User: My target is a PhoU domain-containing protein from bacteria: MDPFPFPPDFDELVKTVHAMVDDSLNALVKQDAVLARSVCKADDRVDEINAATYERMQHVIREDPTTVDRAICMISVSRHLERIADQATNIAEDVVFMVEGEIIRHNP

My starting nanobody is: QVQLVESGGGSVQPGESLRLSCQASGRISNLHRMAWYRQAPGKQRELVARILSDGITRYGDSAWGRFTISRDNTRNTVYLQMTSLNVEDTAVYYCNGRSTDGDDVKSLRFYWGRGTQVTVSS

The predicted pose of the binder on its target:
Amino acid sequence: MDPFPFPPDFDELVKTVHAMVDDSLNALVKQDAVLARSVCKADDRVDEINAATYERMQHVIREDPTTVDRAICMISVSRHLERIADQATNIAEDVVFMVEGEIIRHNP
Amino acid sequence: QVQLVESGGGSVQPGESLRLSCQASGRISNLHRMAWYRQAPGKQRELVARILSDGITRYGDSAWGRFTISRDNTRNTVYLQMTSLNVEDTAVYYCNGRSTDGDDVKSLRFYWGRGTQVTVSS
Repeated sequence: MDPFPFPPDFDELVKTVHAMVDDSLNALVKQDAVLARSVCKADDRVDEINAATYERMQHVIREDPTTVDRAICMISVSRHLERIADQATNIAEDVVFMVEGEIIRHNP
Repeated sequence: QVQLVESGGGSVQPGESLRLSCQASGRISNLHRMAWYRQAPGKQRELVARILSDGITRYGDSAWGRFTISRDNTRNTVYLQMTSLNVEDTAVYYCNGRSTDGDDVKSLRFYWGRGTQVTVSS
């Protein structure tokens, strides 16, 4: 069976999320607020790719409706990667807080 | 600088709707990403929805199909319209904003509101 055709920016999505996880943990260990901020910024690119993935899966299905189950699976993978990226971002925000002090959420 | 103030929380019965509002004091146009998060007792904080300055939205799994995020830049406000609420939606809902001066990662700032309680009980 031929592999499902992944668009080029899907590889970028995987690499970006992988780097976000690695960098968030490194930022925690090293208490590196600059690295932590870069993790939060990288989430913007994840958001862009995921929005494009939905549009692309619609196109794939329209070209060949027999792909619908595989396209739905691809959308599900993309959403799982988004959730991983969210957790990396949560760690990164906590690192910034630990390093630079609390100035948010409980601000009187 | 920027302060985020949530409103619209309260107690409702299952199946009812609520609309949350988050008012930003300051220039909302500097907030390229605004979001709603929630945290139930004993659970991790989770993304409910976010919206970029160009209107691109993303929803967490718990909000899919039931909640709608929107922003009104003229009123410096972001909204969360919640429908078909159930007891598992009981949580404190937090408004979140991110701003940056261009592409400089060191200028990235994070803003959090104090949260507004939503309670769904029969």

Where does it sit?

Reply: On a mostly helical surface with many acidic residues, including target D44, D47, E82, D86 and E93. Binder R50, R58 and R98 form salt bridges there, while binder F110 rests against target C40, E93 and V96. Numbering is sequential along each chain, with no antibody scheme. All structures and outcomes here are computed predictions, not measurements.

User: Should I prioritize L108M in CDR3?

Reply: Yes; predicted binding rises, making this variant the current lead. Methionine keeps leucine's backbone hydrogen bond and packing with target R37 and also reaches target K41. Its longer, flexible side chain probably suits the hydrocarbon stems of these basic residues.

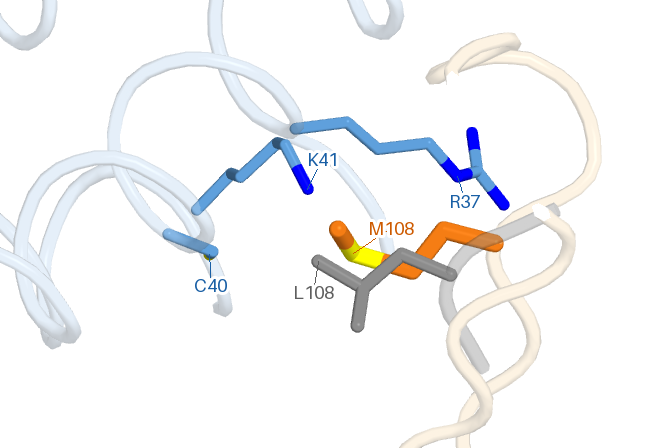
L108M beside target R37, C40 and K41, with the old side chain gray, the new one orange and target residues blue. The close-ups each come from a single predicted structure, whose polar contacts are dashed; the discussion ignores those that don't recur across predictions.

User: How would you rate R58K in CDR2?

Reply: Harmful, by prediction. Lysine keeps the salt bridges to target D43, D47 and D86 and adds one to E82, but loses arginine's packing and backbone hydrogen bond with E82. Fit may matter more than charge here.

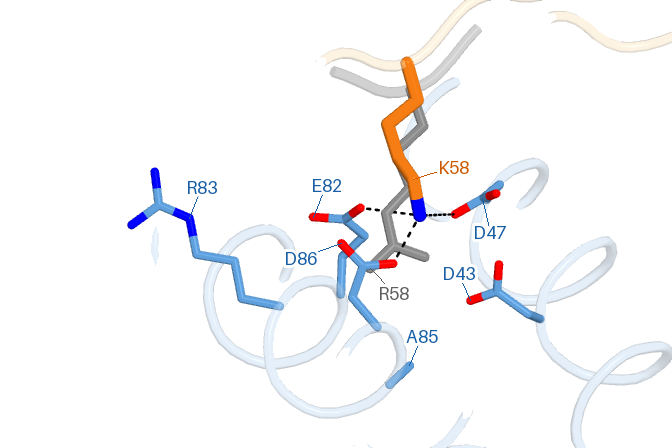
R58K among target D43, D47, E82 and D86.

User: What's the verdict on F110Y in CDR3?

Reply: Unfavorable: weaker predicted binding. Phenylalanine lies against target R37, C40, E93 and V96, whereas tyrosine retains only E93. The added hydroxyl probably fits this partly nonpolar patch poorly.

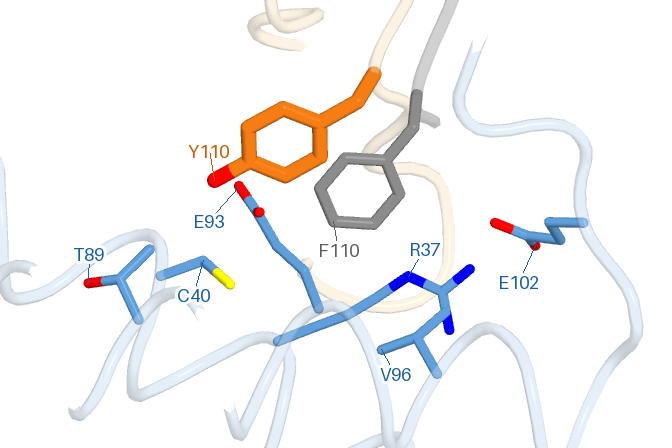
F110Y with target R37, C40, E93 and V96.

User: Does K106L in CDR3 improve or worsen binding?

Reply: It is predicted to worsen it. Both side chains touch target V34, so the contacts don't explain the drop.

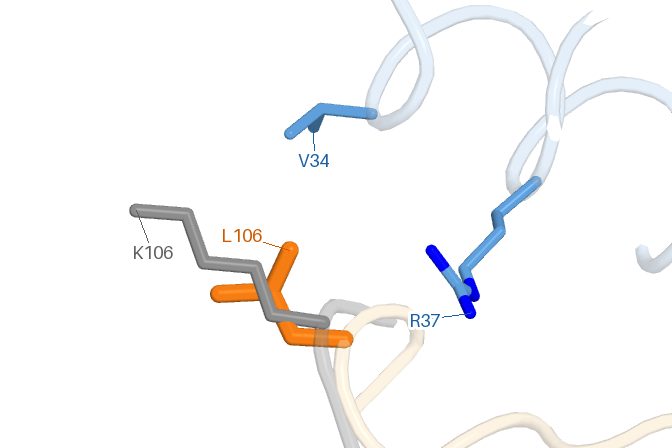
K106L near target V34 and R37.

User: Should I prioritize R33K in CDR1 together with R58K and F110H?

Reply: No; predicted binding falls sharply, and the variant cannot be placed reliably. In the current lead, R33 grazes target D44, R58 pairs with target acids, and F110 covers the patch around target V96. No single substitution can be blamed.

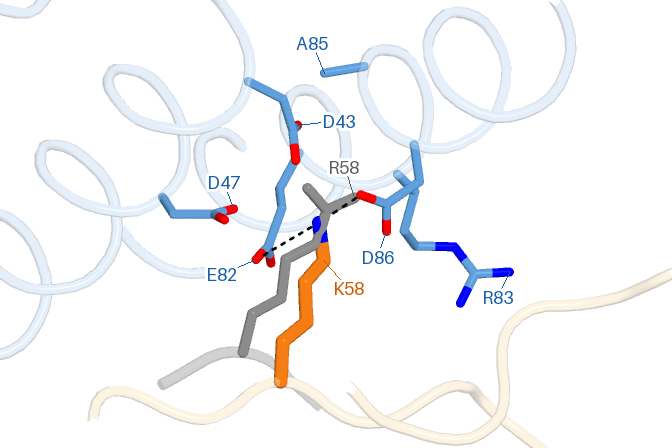
R58K with target D43, D47, E82 and D86.

User: Rate R98F in CDR3.

Reply: Very harmful, the prediction says. Arginine hydrogen-bonds to the backbone of target C40 and forms salt bridges with target D44 and E93. Phenylalanine's ring can do neither, which may be why no dependable binding arrangement emerges.

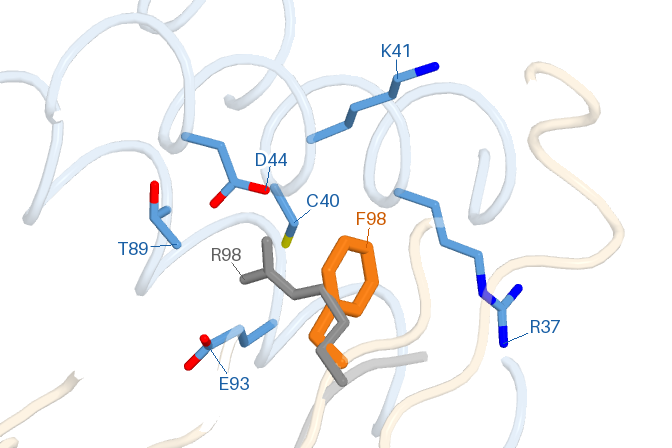
R98F near target C40, D44 and E93.

User: What's the verdict on L52I in CDR2 with K106R and R109E in CDR3?

Reply: Favorable: stronger modelled binding, so all three enter the current lead. I52 gives up leucine's contact with target D44, and R106 touches target V34 as lysine did. E109 brushes target R37, whereas R109 had no stable partner. An acid may be a better neighbor for that target arginine, but its contribution isn't isolated.

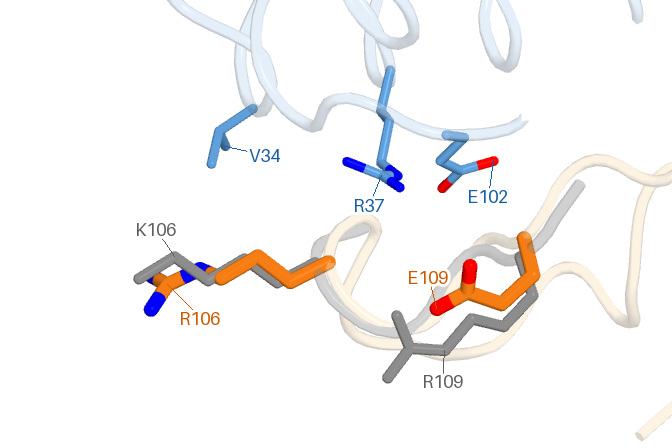
K106R and R109E with target V34, R37 and E102.

User: Can you tell me whether I52Y improves or worsens binding?

Reply: It improves predicted binding and joins the current lead. Isoleucine makes no lasting contact, while tyrosine packs against and hydrogen-bonds to target D44 and D47. The ring probably supplies reach, and the hydroxyl a donor suited to carboxylates.

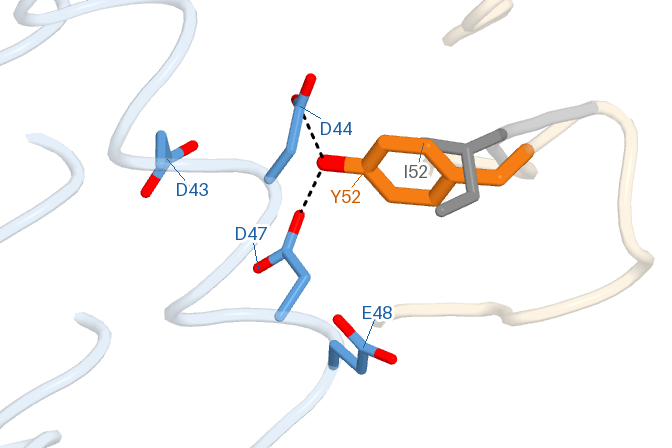
I52Y beside target D43, D44, D47 and E48.

User: Is H32D in CDR1, with Y52L and R98Q, worth prioritizing?

Reply: No; expected binding falls. D32 loses histidine's hydrogen bond to target D44, and L52 only skims the aspartates tyrosine held. Q98 loses arginine's bonds to target C40 and D44. Together they strip partners from target D44 and make the binder more negative, a plausible cost on an acidic surface.

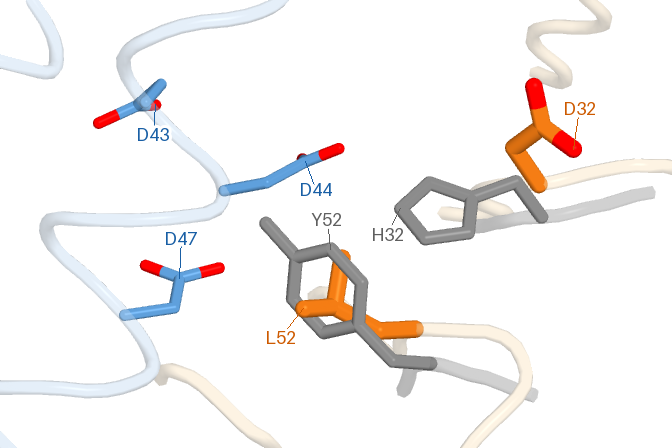
Y52L and H32D near target D43, D44 and D47.

User: How do you rate R33K, R58Y and R98Y together?

Reply: Most likely harmful to predicted binding. K33 keeps salt bridges to target D43 and D44 but loses E93. Y58 trades its salt bridges for packing on target N50 and a hydrogen bond to E82. Y98 hydrogen-bonds to target D44, giving up the salt bridge there and the bond to C40's backbone. The combined loss of positive charge may be responsible.

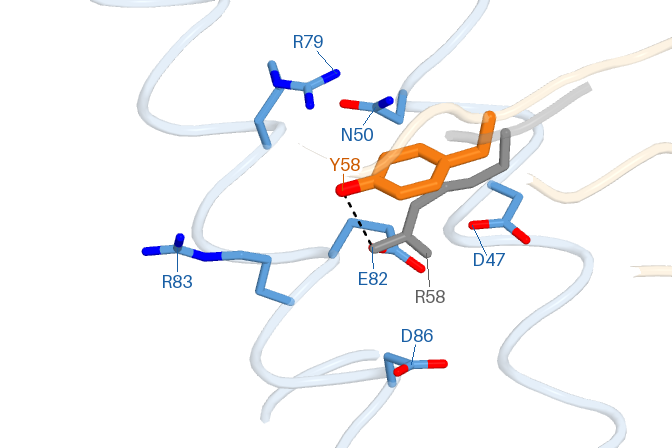
R58Y among target D47, N50, E82 and D86.

User: And the verdict on Y52P and Y59F in CDR2 with G102Y in CDR3?

Reply: Strongly unfavorable: much weaker computed binding, with no trustworthy placement. In the current lead, Y59 only grazes target R79, and G102 target K41. Proline removes Y52's hydrogen-bonding side chain and may distort the loop, though the other substitutions could also contribute.

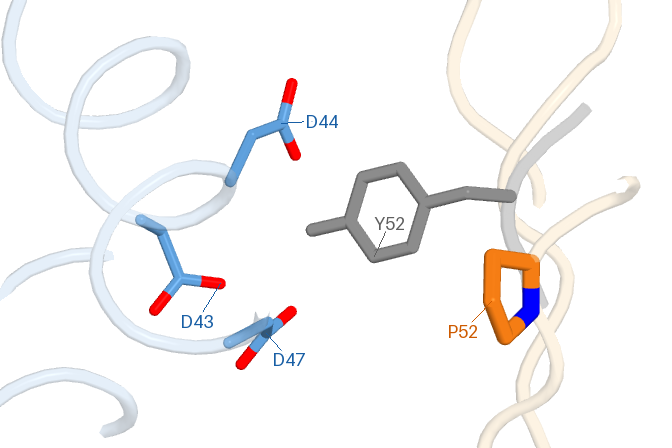
Y52P with target D43, D44 and D47.

User: Do R33S, Y52F and R106Q improve or worsen binding?

Reply: They worsen it greatly in the prediction. S33 loses the salt bridges to target D43, D44 and E93. F52 still touches target D47 but lacks tyrosine's hydrogen bonds, and binder R50 also loses salt bridges. Q106 gains a hydrogen bond to target V34's backbone, apparently too little to compensate.

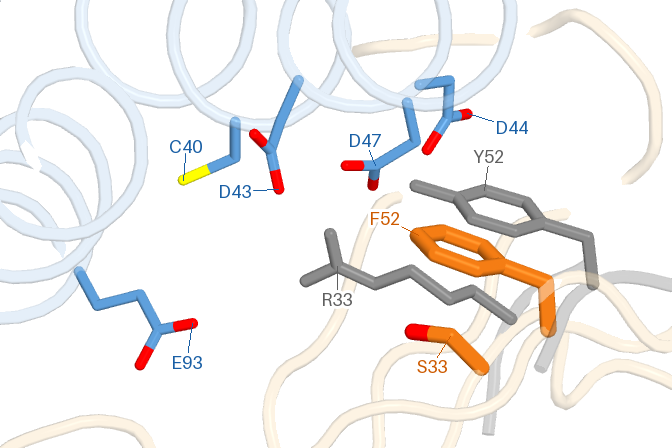
Y52F and R33S near target D43, D44, D47 and E93.

User: Should I prioritize S53I in CDR2?

Reply: No particular reason; predicted binding is about unchanged, and the current lead keeps serine. Neither side chain steadily engages the target. Binder H32 loses its hydrogen bond to target D44 without evident cost.

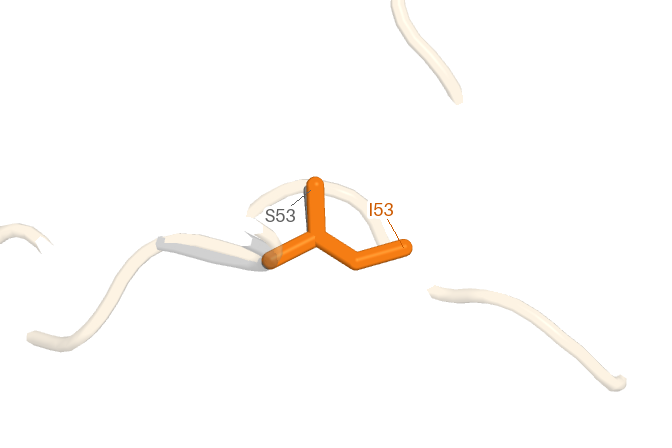
S53I, with no target residue close enough to draw.

User: Rate I56L with R58V, both in CDR2.

Reply: Beneficial, by prediction; this becomes the current lead. L56 extends isoleucine's packing from target E48 to D47 and A51 as well. V58 gives up arginine's salt bridges but stays against target D47 and E82. Meanwhile, binder R33 gains a salt bridge to target D47, binder R50 one to target E82, and binder Y37 a hydrogen bond to target D86. Neighbors may be taking over the charge pairing, though neither substitution can be credited alone.

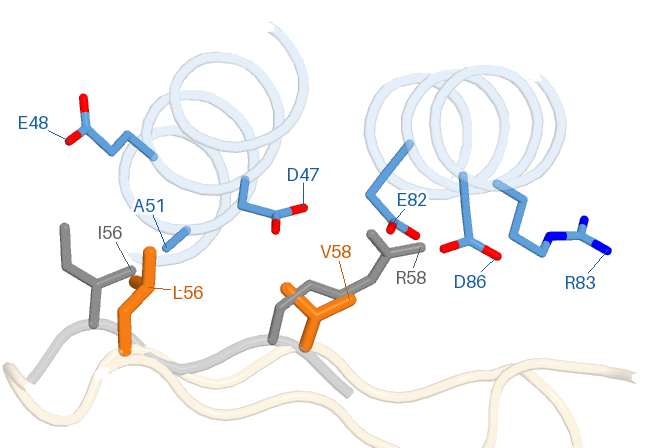
R58V and I56L with target D47, E48, A51 and E82.

User: What's the verdict on R33G with the CDR3 substitutions D101G and F110V?

Reply: Very unfavorable: far weaker predicted binding, and no reliable docking position. In the current lead, R33 pairs with target D43, D44 and D47, F110 covers the patch around target V96, and D101 just brushes target K41 and D44. Losing both charge pairing and aromatic bulk may explain it, and the glycines could loosen the loops.

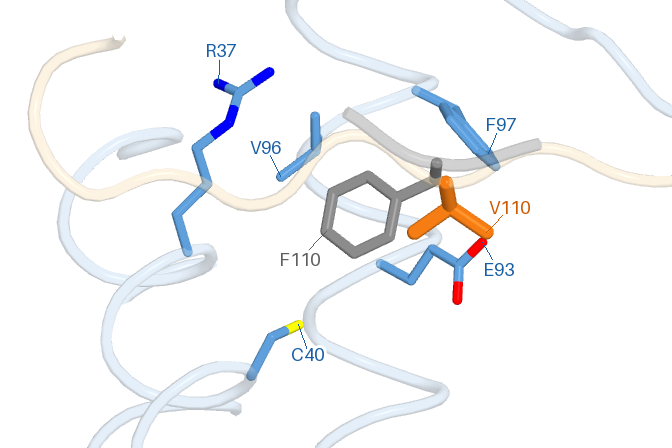
F110V, laid onto the earlier design's pose, with target C40, E93 and V96.

User: Does R106A improve or worsen binding?

Reply: Neither; it looks neutral in the prediction, so the current lead keeps arginine. Alanine loses the packing on target V34 and lightly touches target R37, suggesting that packing is dispensable.

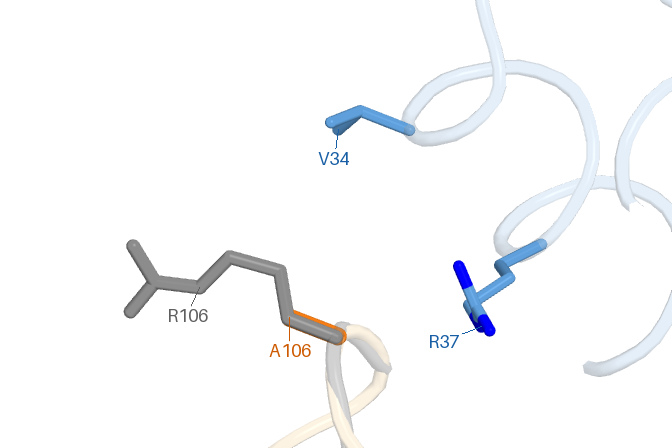
R106A near target V34 and R37.

User: Which design comes out best overall?

Reply: The one carrying L52Y, I56L, R58V, K106R, L108M and R109E relative to the start. Its predicted binding is far better, and its interface is confidently modelled: QVQLVESGGGSVQPGESLRLSCQASGRISNLHRMAWYRQAPGKQRELVARIYSDGLTVYGDSAWGRFTISRDNTRNTVYLQMTSLNVEDTAVYYCNGRSTDGDDVRSMEFYWGRGTQVTVSS

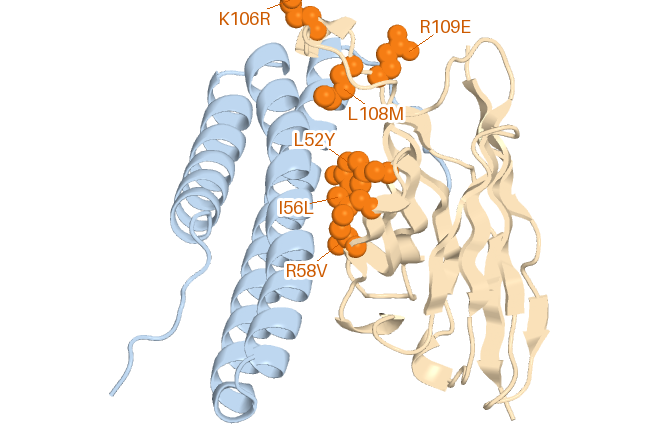
The whole final complex, with the target pale blue, the binder pale orange and side chains that differ from the start as orange spheres.

User: What does this target want from a binder?

Reply: The predictions favor positive charge and hydrogen-bond donors facing target D43, D44, D47, E82 and D86. Binder arginines 33, 50 and 98 supply the charge, and tyrosine 52 adds both a ring and a hydroxyl.

Around them, the predictions favor close packing: binder F110 against target C40 and V96, binder M108 along target R37 and K41, and leucine 56 paired with valine 58. In the framework, D61 pairs with target R79 and R83, while W64 and W112 add aromatic contacts.

They disfavor phenylalanine at binder position 98, tyrosine at 110, lysine at 58 and leucine at 106, along with combinations that remove R33 or Y52. Isoleucine at 53 and alanine at 106 appear tolerated but offer no expected gain.